Editing a minibinder against a Bacteroidales transferase

The target is a transferase from Bacteroidales, possibly one domain of it: MNKSAGILEIEAGITVVHNGFERIFSSVPIHFGKGVSLANGAYIYCTGEGDDIYIGDDNTIGGELILFPGTRIGNHCSFGTGTIIVAGGFRIGNGCVLSHGCTITQDVPENSLVVGRRGLIFSK

The starting binder is: MSSPQSLEEVRKELEEELDKLLEEMEKKVKKVKSEEEKIELMKEYFEKVLAIVKKIPKKYRRPLYLTIALYWVRFIAMIR

Predicted complex (target, then binder):
């Protein structure tokens, strides 16, 4: 890992495949929108086979994000620090705030607040 | 393996293989000093975990995602 101090920003939509981008380790292509940022020491991991992953515009990822094939993340989401698990190919709507260390085991409606280790969802 | 396996049998075998990888990595991480070495170790074990996951029958992959994710929490903790 290079110096852990830097924020990594993805300025334009890109597709990252199989360790093709520092701090992103994925067995399937991840299609990024614009303005996605990975905070200091943040990583994205995906192991598995299946459909591509899509992460929309202006998402902020504050810690480790563990994903699986088929995941769809909308725009303007904030992922907290610690390790956040999206335990399947779920859809996370636009404008969601996912708190530190939560585990997601279902689709998350837009503008939701997700809190706690069990990933309790509070729709706005 | 030619015999049909249940989800729980596949889970047990997966956990045994991942436990061996954790033990192996634990020994190597004691010798790692720099952040660059930590990155390379992470890359090595990402590939090893991926190889194990690819052996899981397709019908059991989704039911085992959470198990795999919880092992990743342990791999990540080892590097930090």
């Amino acid at each position: 890992m290079n110096k852990s101090a830097g924020i990594l920003e993805i300025e334009a939509g890109i597709t990252v495949v199989h360790n093709g981008f520092e701090r992103i380790f994925s067995s399937v292509p991840i299609h990024f929108g614009k303005g996605v940022s990975l905070a200091n020491g943040a990583y994205i991991y995906c192991t598995g086979e299946g459909d591509d992953i899509y992460i929309g515009d202006d998402n902020t990822i504050g810690g480790e994000l563990i994903l699986f094939p088929g995941t769809r993340i909308g725009n303007h989401c904030s992922f907290g620090t610690g390790t956040i698990i999206v335990a399947g190919g779920f859809r996370i709507g636009n404008g969601c705030v996912l708190s530190h260390g939560c585990t997601i085991t279902q689709d998350v409606p837009e503008n939701s607040l997700v809190v706690g280790r069990r990933g309790l969802i509070f729709s706005k | 393996m030619s015999s049909p396996q249940s989800l729980e049998e596949v889970r047990k075998e997966l956990e045994e293989e991942l436990d061996k990888l954790l033990e192996e990595m634990e020994k190597k991480v004691k010798k790692v000093k720099s952040e660059e070495e930590k990155i390379e170790l992470m890359k090595e074990y990402f590939e090893k975990v991926l190889a194990i996951v690819k052996k899981i029958p397709k019908k059991y992959r989704r039911p085992l995602y959470l198990t795999i994710a919880l092992y990743w929490v342990r791999f990540i903790a080892m590097i930090r």

Every structure and outcome here comes from computational prediction, and none from measurement.

Q: What does V73→A do in the binder's third helix?

A: This variant is inferior by the score to the starting design, which remains the parent sequence. V73 only grazes target I66, T83 and I85, yet with alanine the binder has no reliable placement. Even light cover of this largely hydrophobic patch may matter.

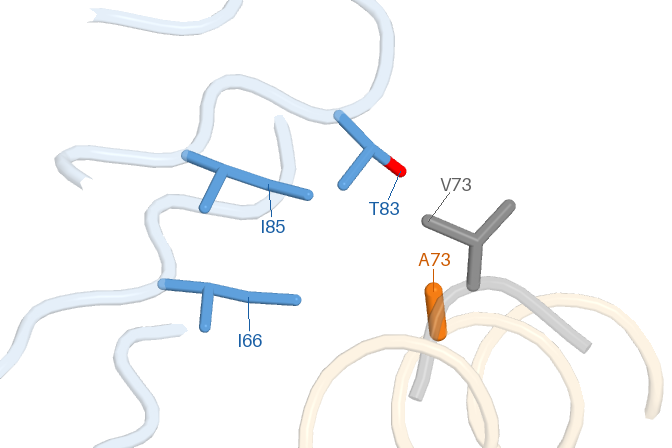
V73→A beside target I66, T83 and I85, with the old side chain gray, the new one orange and target residues blue. These views use one predicted model apiece and draw its polar contacts as dashes; the discussion ignores those that don't recur across predictions.

Q: How does K54→R fare in the binder's second helix?

A: It is far superior by the score and becomes the parent sequence. Lysine rests against E49 in a target loop, while arginine keeps that contact and adds a salt bridge, perhaps because its broad, charged tip meets the carboxylate more easily. Binder R61 gives up its own bridge to E49, and binder M42 gains contact with target Y43.

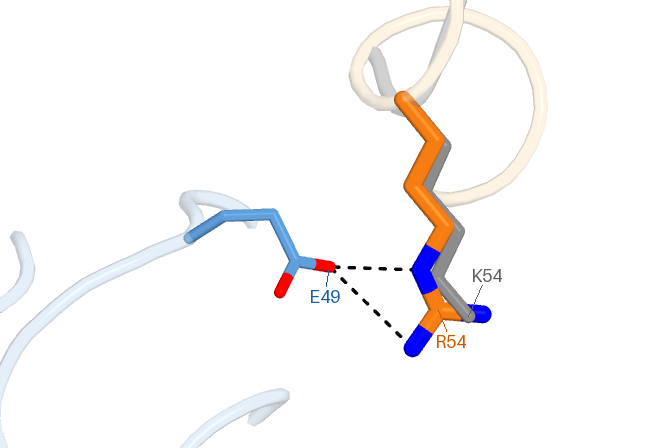
K54→R beside target E49.

Q: What about V53→I/R61→P, in the binder's second and third helices?

A: By the score the pair is far inferior to the parent sequence. V53 brushes target T47 and G48, and R61 brushes target E49, but the variant has no dependable predicted complex. Proline may disrupt the helix, since it cannot donate a backbone hydrogen bond, though the larger isoleucine could also contribute.

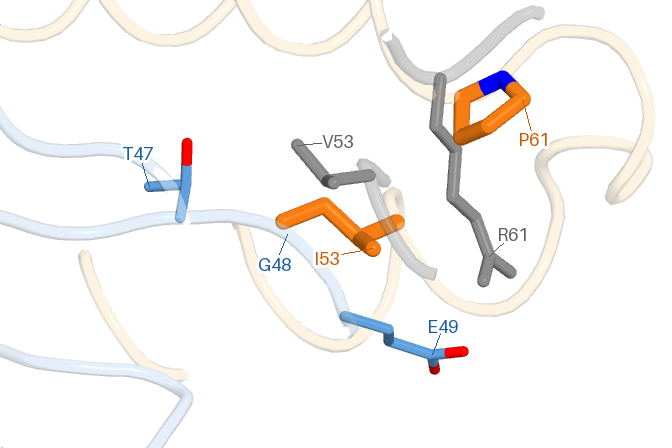
V53→I/R61→P with target T47, G48 and E49.

Q: What happens with A69→F in the binder's third helix?

A: The result is far inferior by the score, and alanine stays. Its methyl group sits against target F68 and I85, whereas phenylalanine leaves the binder's position uncertain. The patch is hydrophobic, but probably too close to the helix to admit a ring.

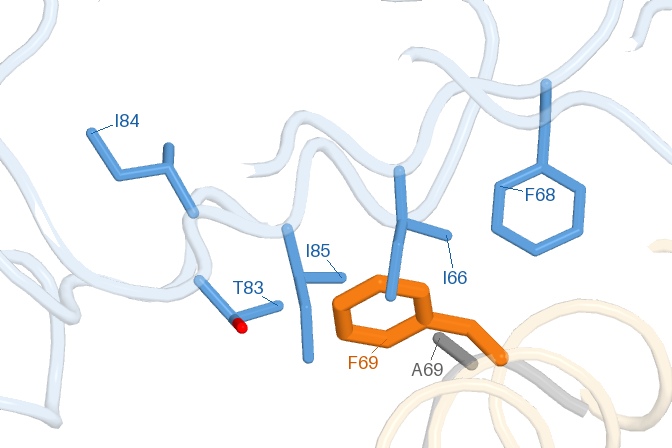
A69→F laid onto the parent's pose, with target I66, F68, T83, I84 and I85.

Q: How does the binder respond to Y45→F/I68→V?

A: The variant is inferior by the score and is set aside. Binder position 45, in the second helix, has no lasting target contact with either ring. In the third helix, I68 lies against target F68, while the shorter valine meets target T47 instead. Binder R54 loses its hold on target E49, binder R61 takes over the salt bridge, and binder Y65 gains contact with target G48 and a hydrogen bond to the E49 backbone. This rearrangement may be the cost, but neither edit is tested alone.

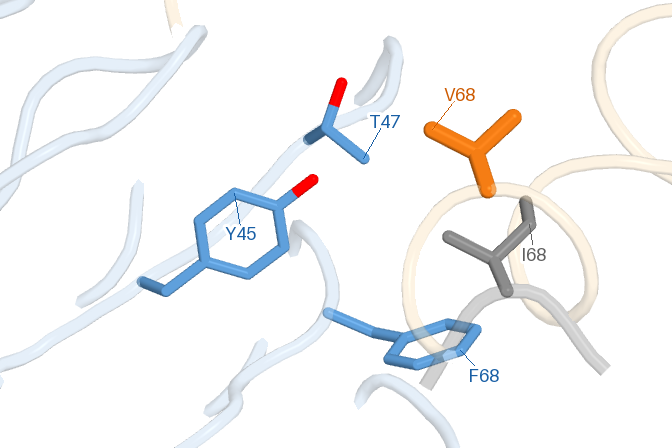
I68→V with target Y45, T47 and F68.

Q: And I68→Y, at the same binder position?

A: Tyrosine is far inferior by the score, so the parent sequence stands. Isoleucine's contact with target F68 gives way to a complex that cannot be modelled with confidence. Together with the valine variant, this suggests a site suited to a medium-sized aliphatic side chain.

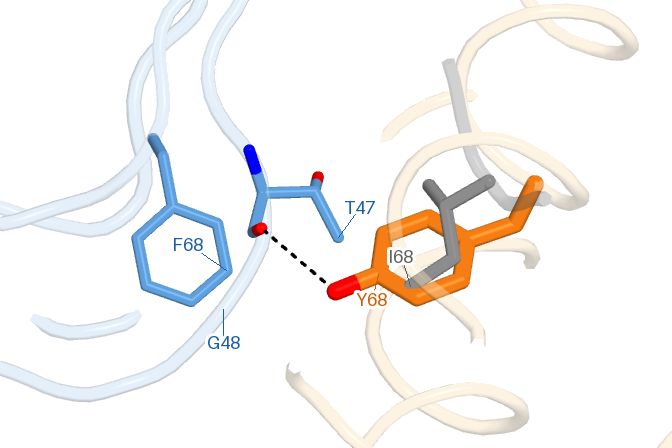
I68→Y with target T47, G48 and F68.

Q: What comes of R62→K/R80→E, in the binder's third helix and terminal loop?

A: This pair is far inferior by the score and is dropped. Position 62 makes no consistent target contact before or after. R80 forms a salt bridge with target E64 and a hydrogen bond to target T83, while glutamate puts a negative charge beside E64, making repulsion the likely cause. The variant also loses a bridge from binder E35 to target R23 and the contact of binder M42 with target Y43.

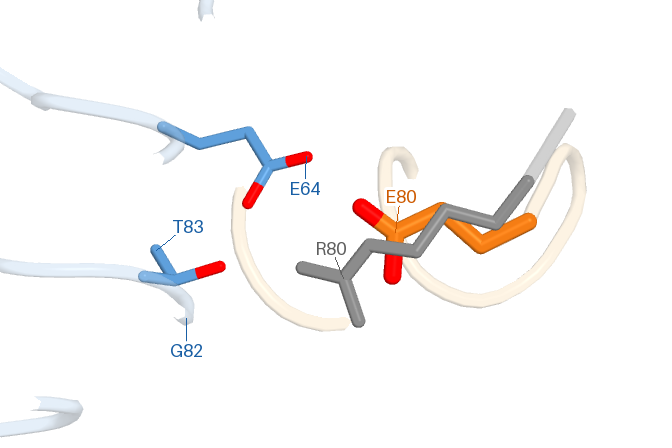
R80→E with target E64, G82 and T83.

Q: How does V49→I/R54→G do in the binder's second helix?

A: By the score it is far inferior, and neither edit is kept. In the parent sequence V49 leans on target T47 and R54 pairs with target E49, but the variant finds no convincing placement. Glycine removes the charged side chain and tends to loosen helices, either of which could explain this. A poor fit of isoleucine is also possible.

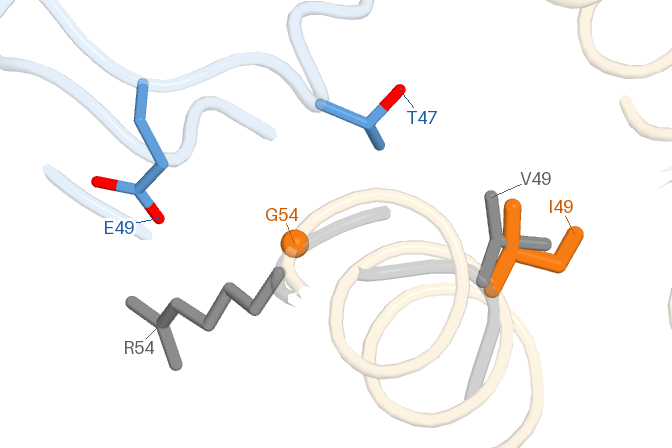
V49→I/R54→G laid onto the parent's pose, with target T47 and E49.

Q: What does I39→L/M42→I do, earlier in that binder helix?

A: It is superior by the score, and both edits join the parent sequence. I39 only skims target E22, R23, F25 and Y43, whereas leucine settles against Y43. M42 touches target F25, Y43 and Y45, and isoleucine keeps the first two. Binder K43 eases away from target F25. The new aliphatic pair may fit these aromatic rings better, though the credit cannot be divided.

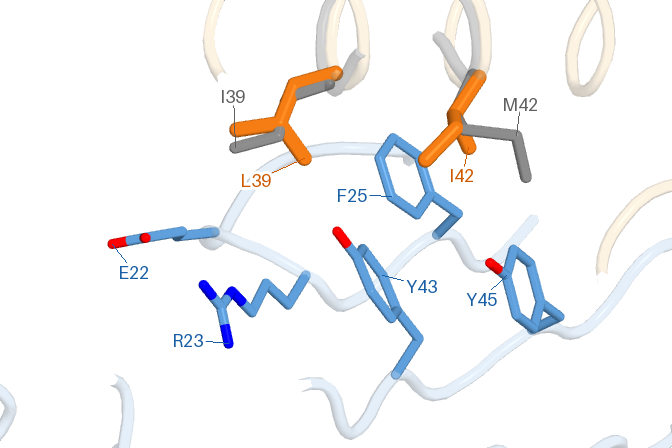
I39→L/M42→I with target E22, R23, F25, Y43 and Y45.

Q: What is the effect of K43→E/A69→G, in the binder's second and third helices?

A: The variant is about level by the score, and the parent sequence is retained. K43 lightly touches target N19 and F25, while glutamate hydrogen-bonds to N19. Glycine trades alanine's packing on target F68 and I85 for faint contact with them and target I66. Binder L70 now meets I85, and binder Y65 leaves target A87 and G88 for a hydrogen bond to the backbone of target E49. Gains and losses may cancel.

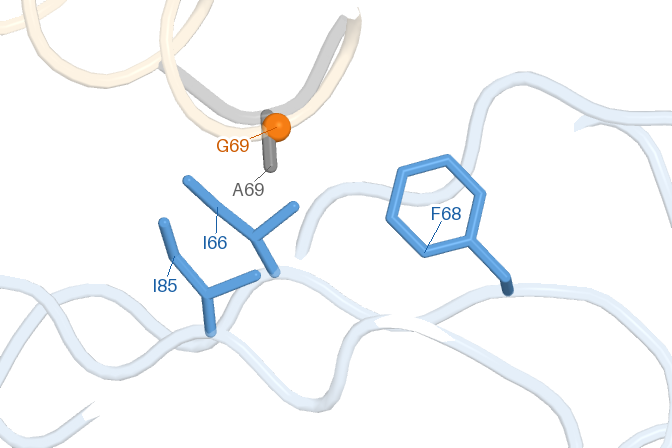
A69→G with target I66, F68 and I85.

Q: What about E15→I/K43→E, in the binder's first and second helices?

A: This combination is far inferior by the score and is discarded. E15 has no stable target contact and K43 only skirts target N19 and F25, so the contacts do not explain why the predicted complex becomes unreliable. Since K43→E is tolerated alongside A69→G, suspicion falls on E15→I or on the combination.

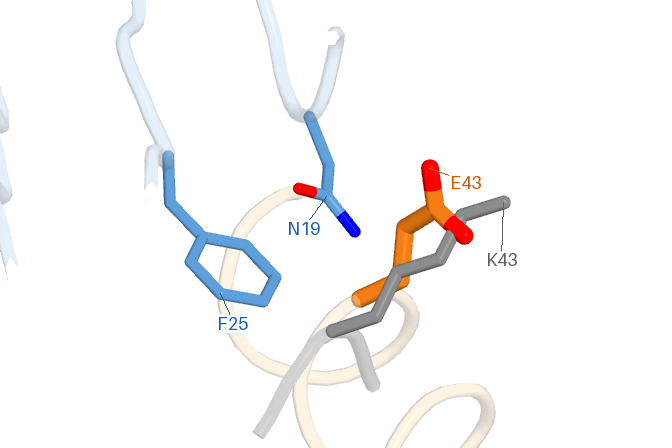
K43→E with target N19 and F25.

Q: How does R62→T/A69→Y fare in the binder's third helix?

A: It is far inferior to the parent sequence by the score. R62 scarcely reaches target G89, while A69 fits against target F68 and I85. With both changed, the binder has no trustworthy placement. The resemblance to A69→F suggests crowding by the ring, although threonine may play a part.

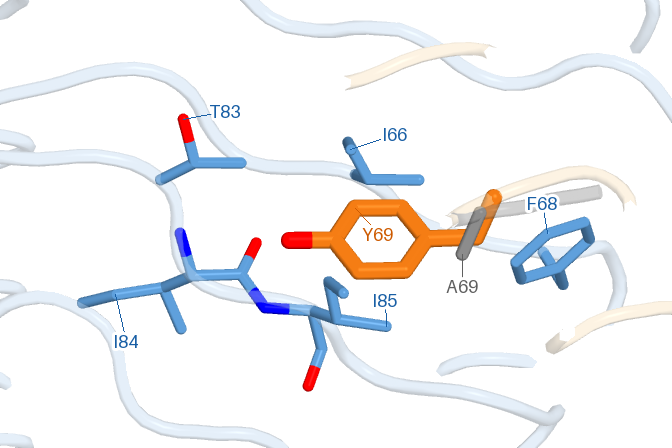
A69→Y laid onto the parent's pose, with target I66, F68, T83, I84 and I85.

Q: What follows from K43→M/F46→Q in the binder's second helix?

A: The score puts this variant as far inferior, and it is not kept. K43 is marginal at target N19 and F25, but F46 spreads across target F25, S26, S27 and T47. The variant's position on the target is uncertain, most plausibly because flexible, polar glutamine cannot replace that broad ring. Methionine's share is unknown.

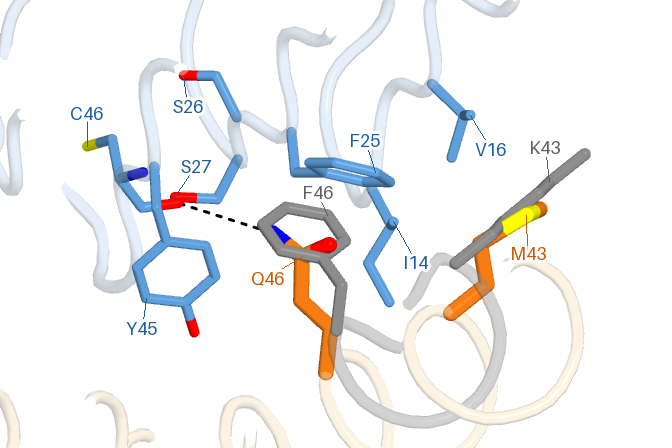
K43→M/F46→Q with target I14, V16, F25, S26, S27, Y45 and C46.

Q: What does I76→L do near the end of the binder's third helix?

A: Leucine is far inferior by the score, so isoleucine remains. I76 nestles against target Y45, E64 and I66, while leucine misses I66. Binder I42 also loses target Y43, as binder K43 regains target F25. Isoleucine and leucine are the same size, so the position of the branch probably governs the fit.

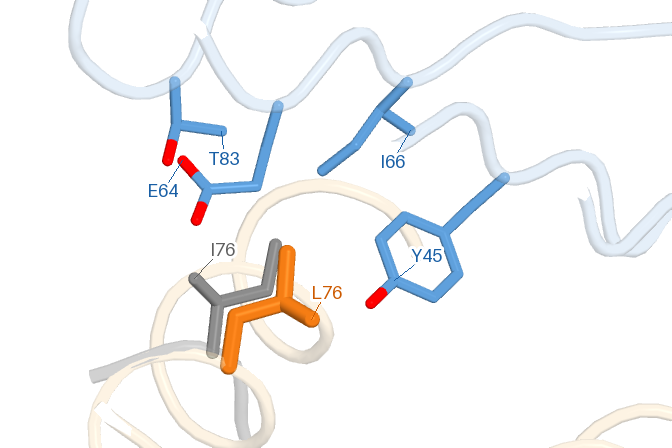
I76→L with target Y45, E64, I66 and T83.

Q: How does K12→R/M25→I do in the binder's first helix?

A: By the score it is superior, and it becomes the parent sequence. Neither position has a persistent target contact before or after, so the interface offers no explanation. An effect on the binder's own fold is possible, from either edit or both.

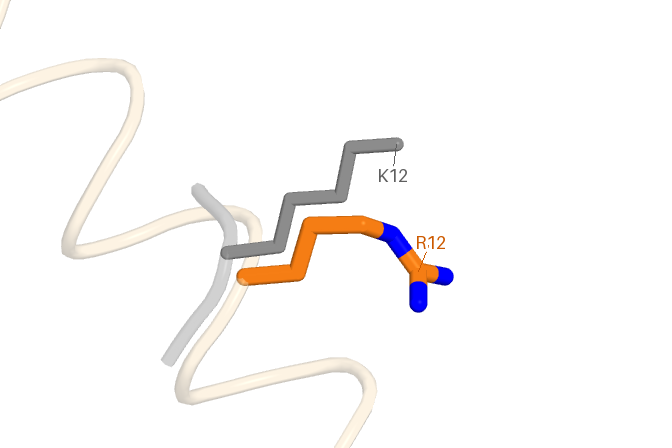
K12→R, with no target residue near enough to be drawn.

Q: What happens with L70→I/V73→W in the binder's third helix?

A: The pair is inferior by the score and is not carried forward. L70 grazes target I85, and isoleucine loses that touch. V73, which in this parent sequence rests on I85, becomes a tryptophan lying against target T83 instead. Taken with V73→A, this suggests that valine is about the size the site accepts, though tryptophan is not tested alone.

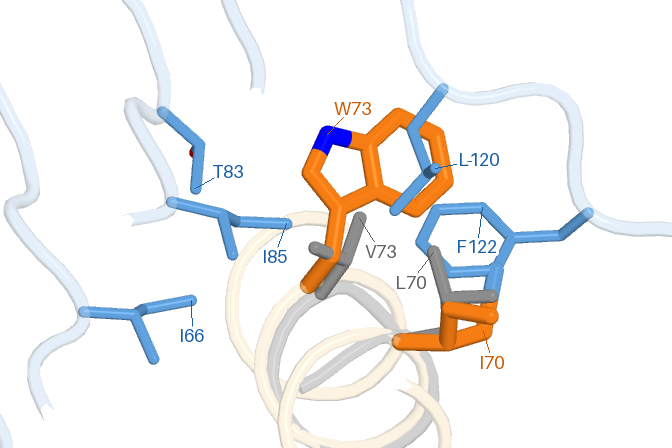
L70→I/V73→W with target I66, T83, I85, L120 and F122.

The best design overall carries K12→R/M25→I/I39→L/M42→I/K54→R. It is far superior to the start by the score, and its interface is predicted with confidence.

Its sequence is: MSSPQSLEEVRRELEEELDKLLEEIEKKVKKVKSEEEKLELIKEYFEKVLAIVRKIPKKYRRPLYLTIALYWVRFIAMIR

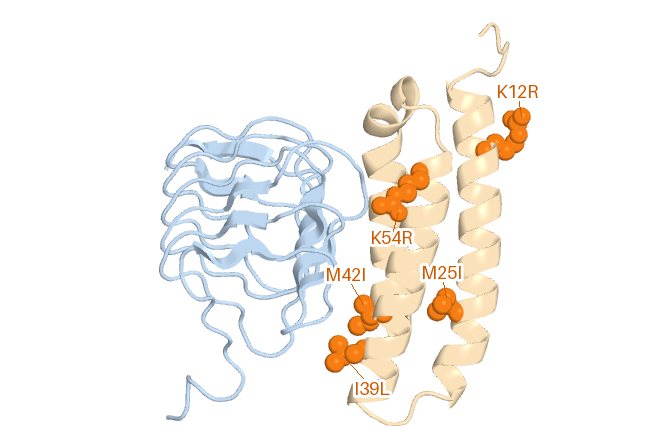
The whole final complex, with the target pale blue, the binder pale orange and side chains that differ from the start as orange spheres.

Against this target, the predictions favor two helices that lay hydrophobic side chains across its strands and nearby loops, with arginines to meet its glutamates. Binder R54 pairs with target E49, and binder R80 with target E64. On the binder's second helix, the favored residues are aliphatic L39 and I42 against the target's aromatic F25, Y43 and Y45 cluster, and a broad ring at F46 over target F25 to S27 and T47, with binder V49 and L50 alongside.

On the third helix, shape appears to matter as much as hydrophobicity. The predictions favor isoleucine at 68 against target F68, a small residue at 69, valine at 73 against target I85, and isoleucine at 76 reaching target I66. Binder Y65 covers target F68, P69 and A87, and binder W72 lies on target Y45 and I66 and hydrogen-bonds to target T47, though no variant tests either ring. The predictions argue against an aromatic ring at binder 68 or 69, alanine at 73 and leucine at 76. With less certainty, because these edits come in pairs, they also disfavor glutamine at 46, glycine at 54, proline at 61, tryptophan at 73 and a negative charge at 80.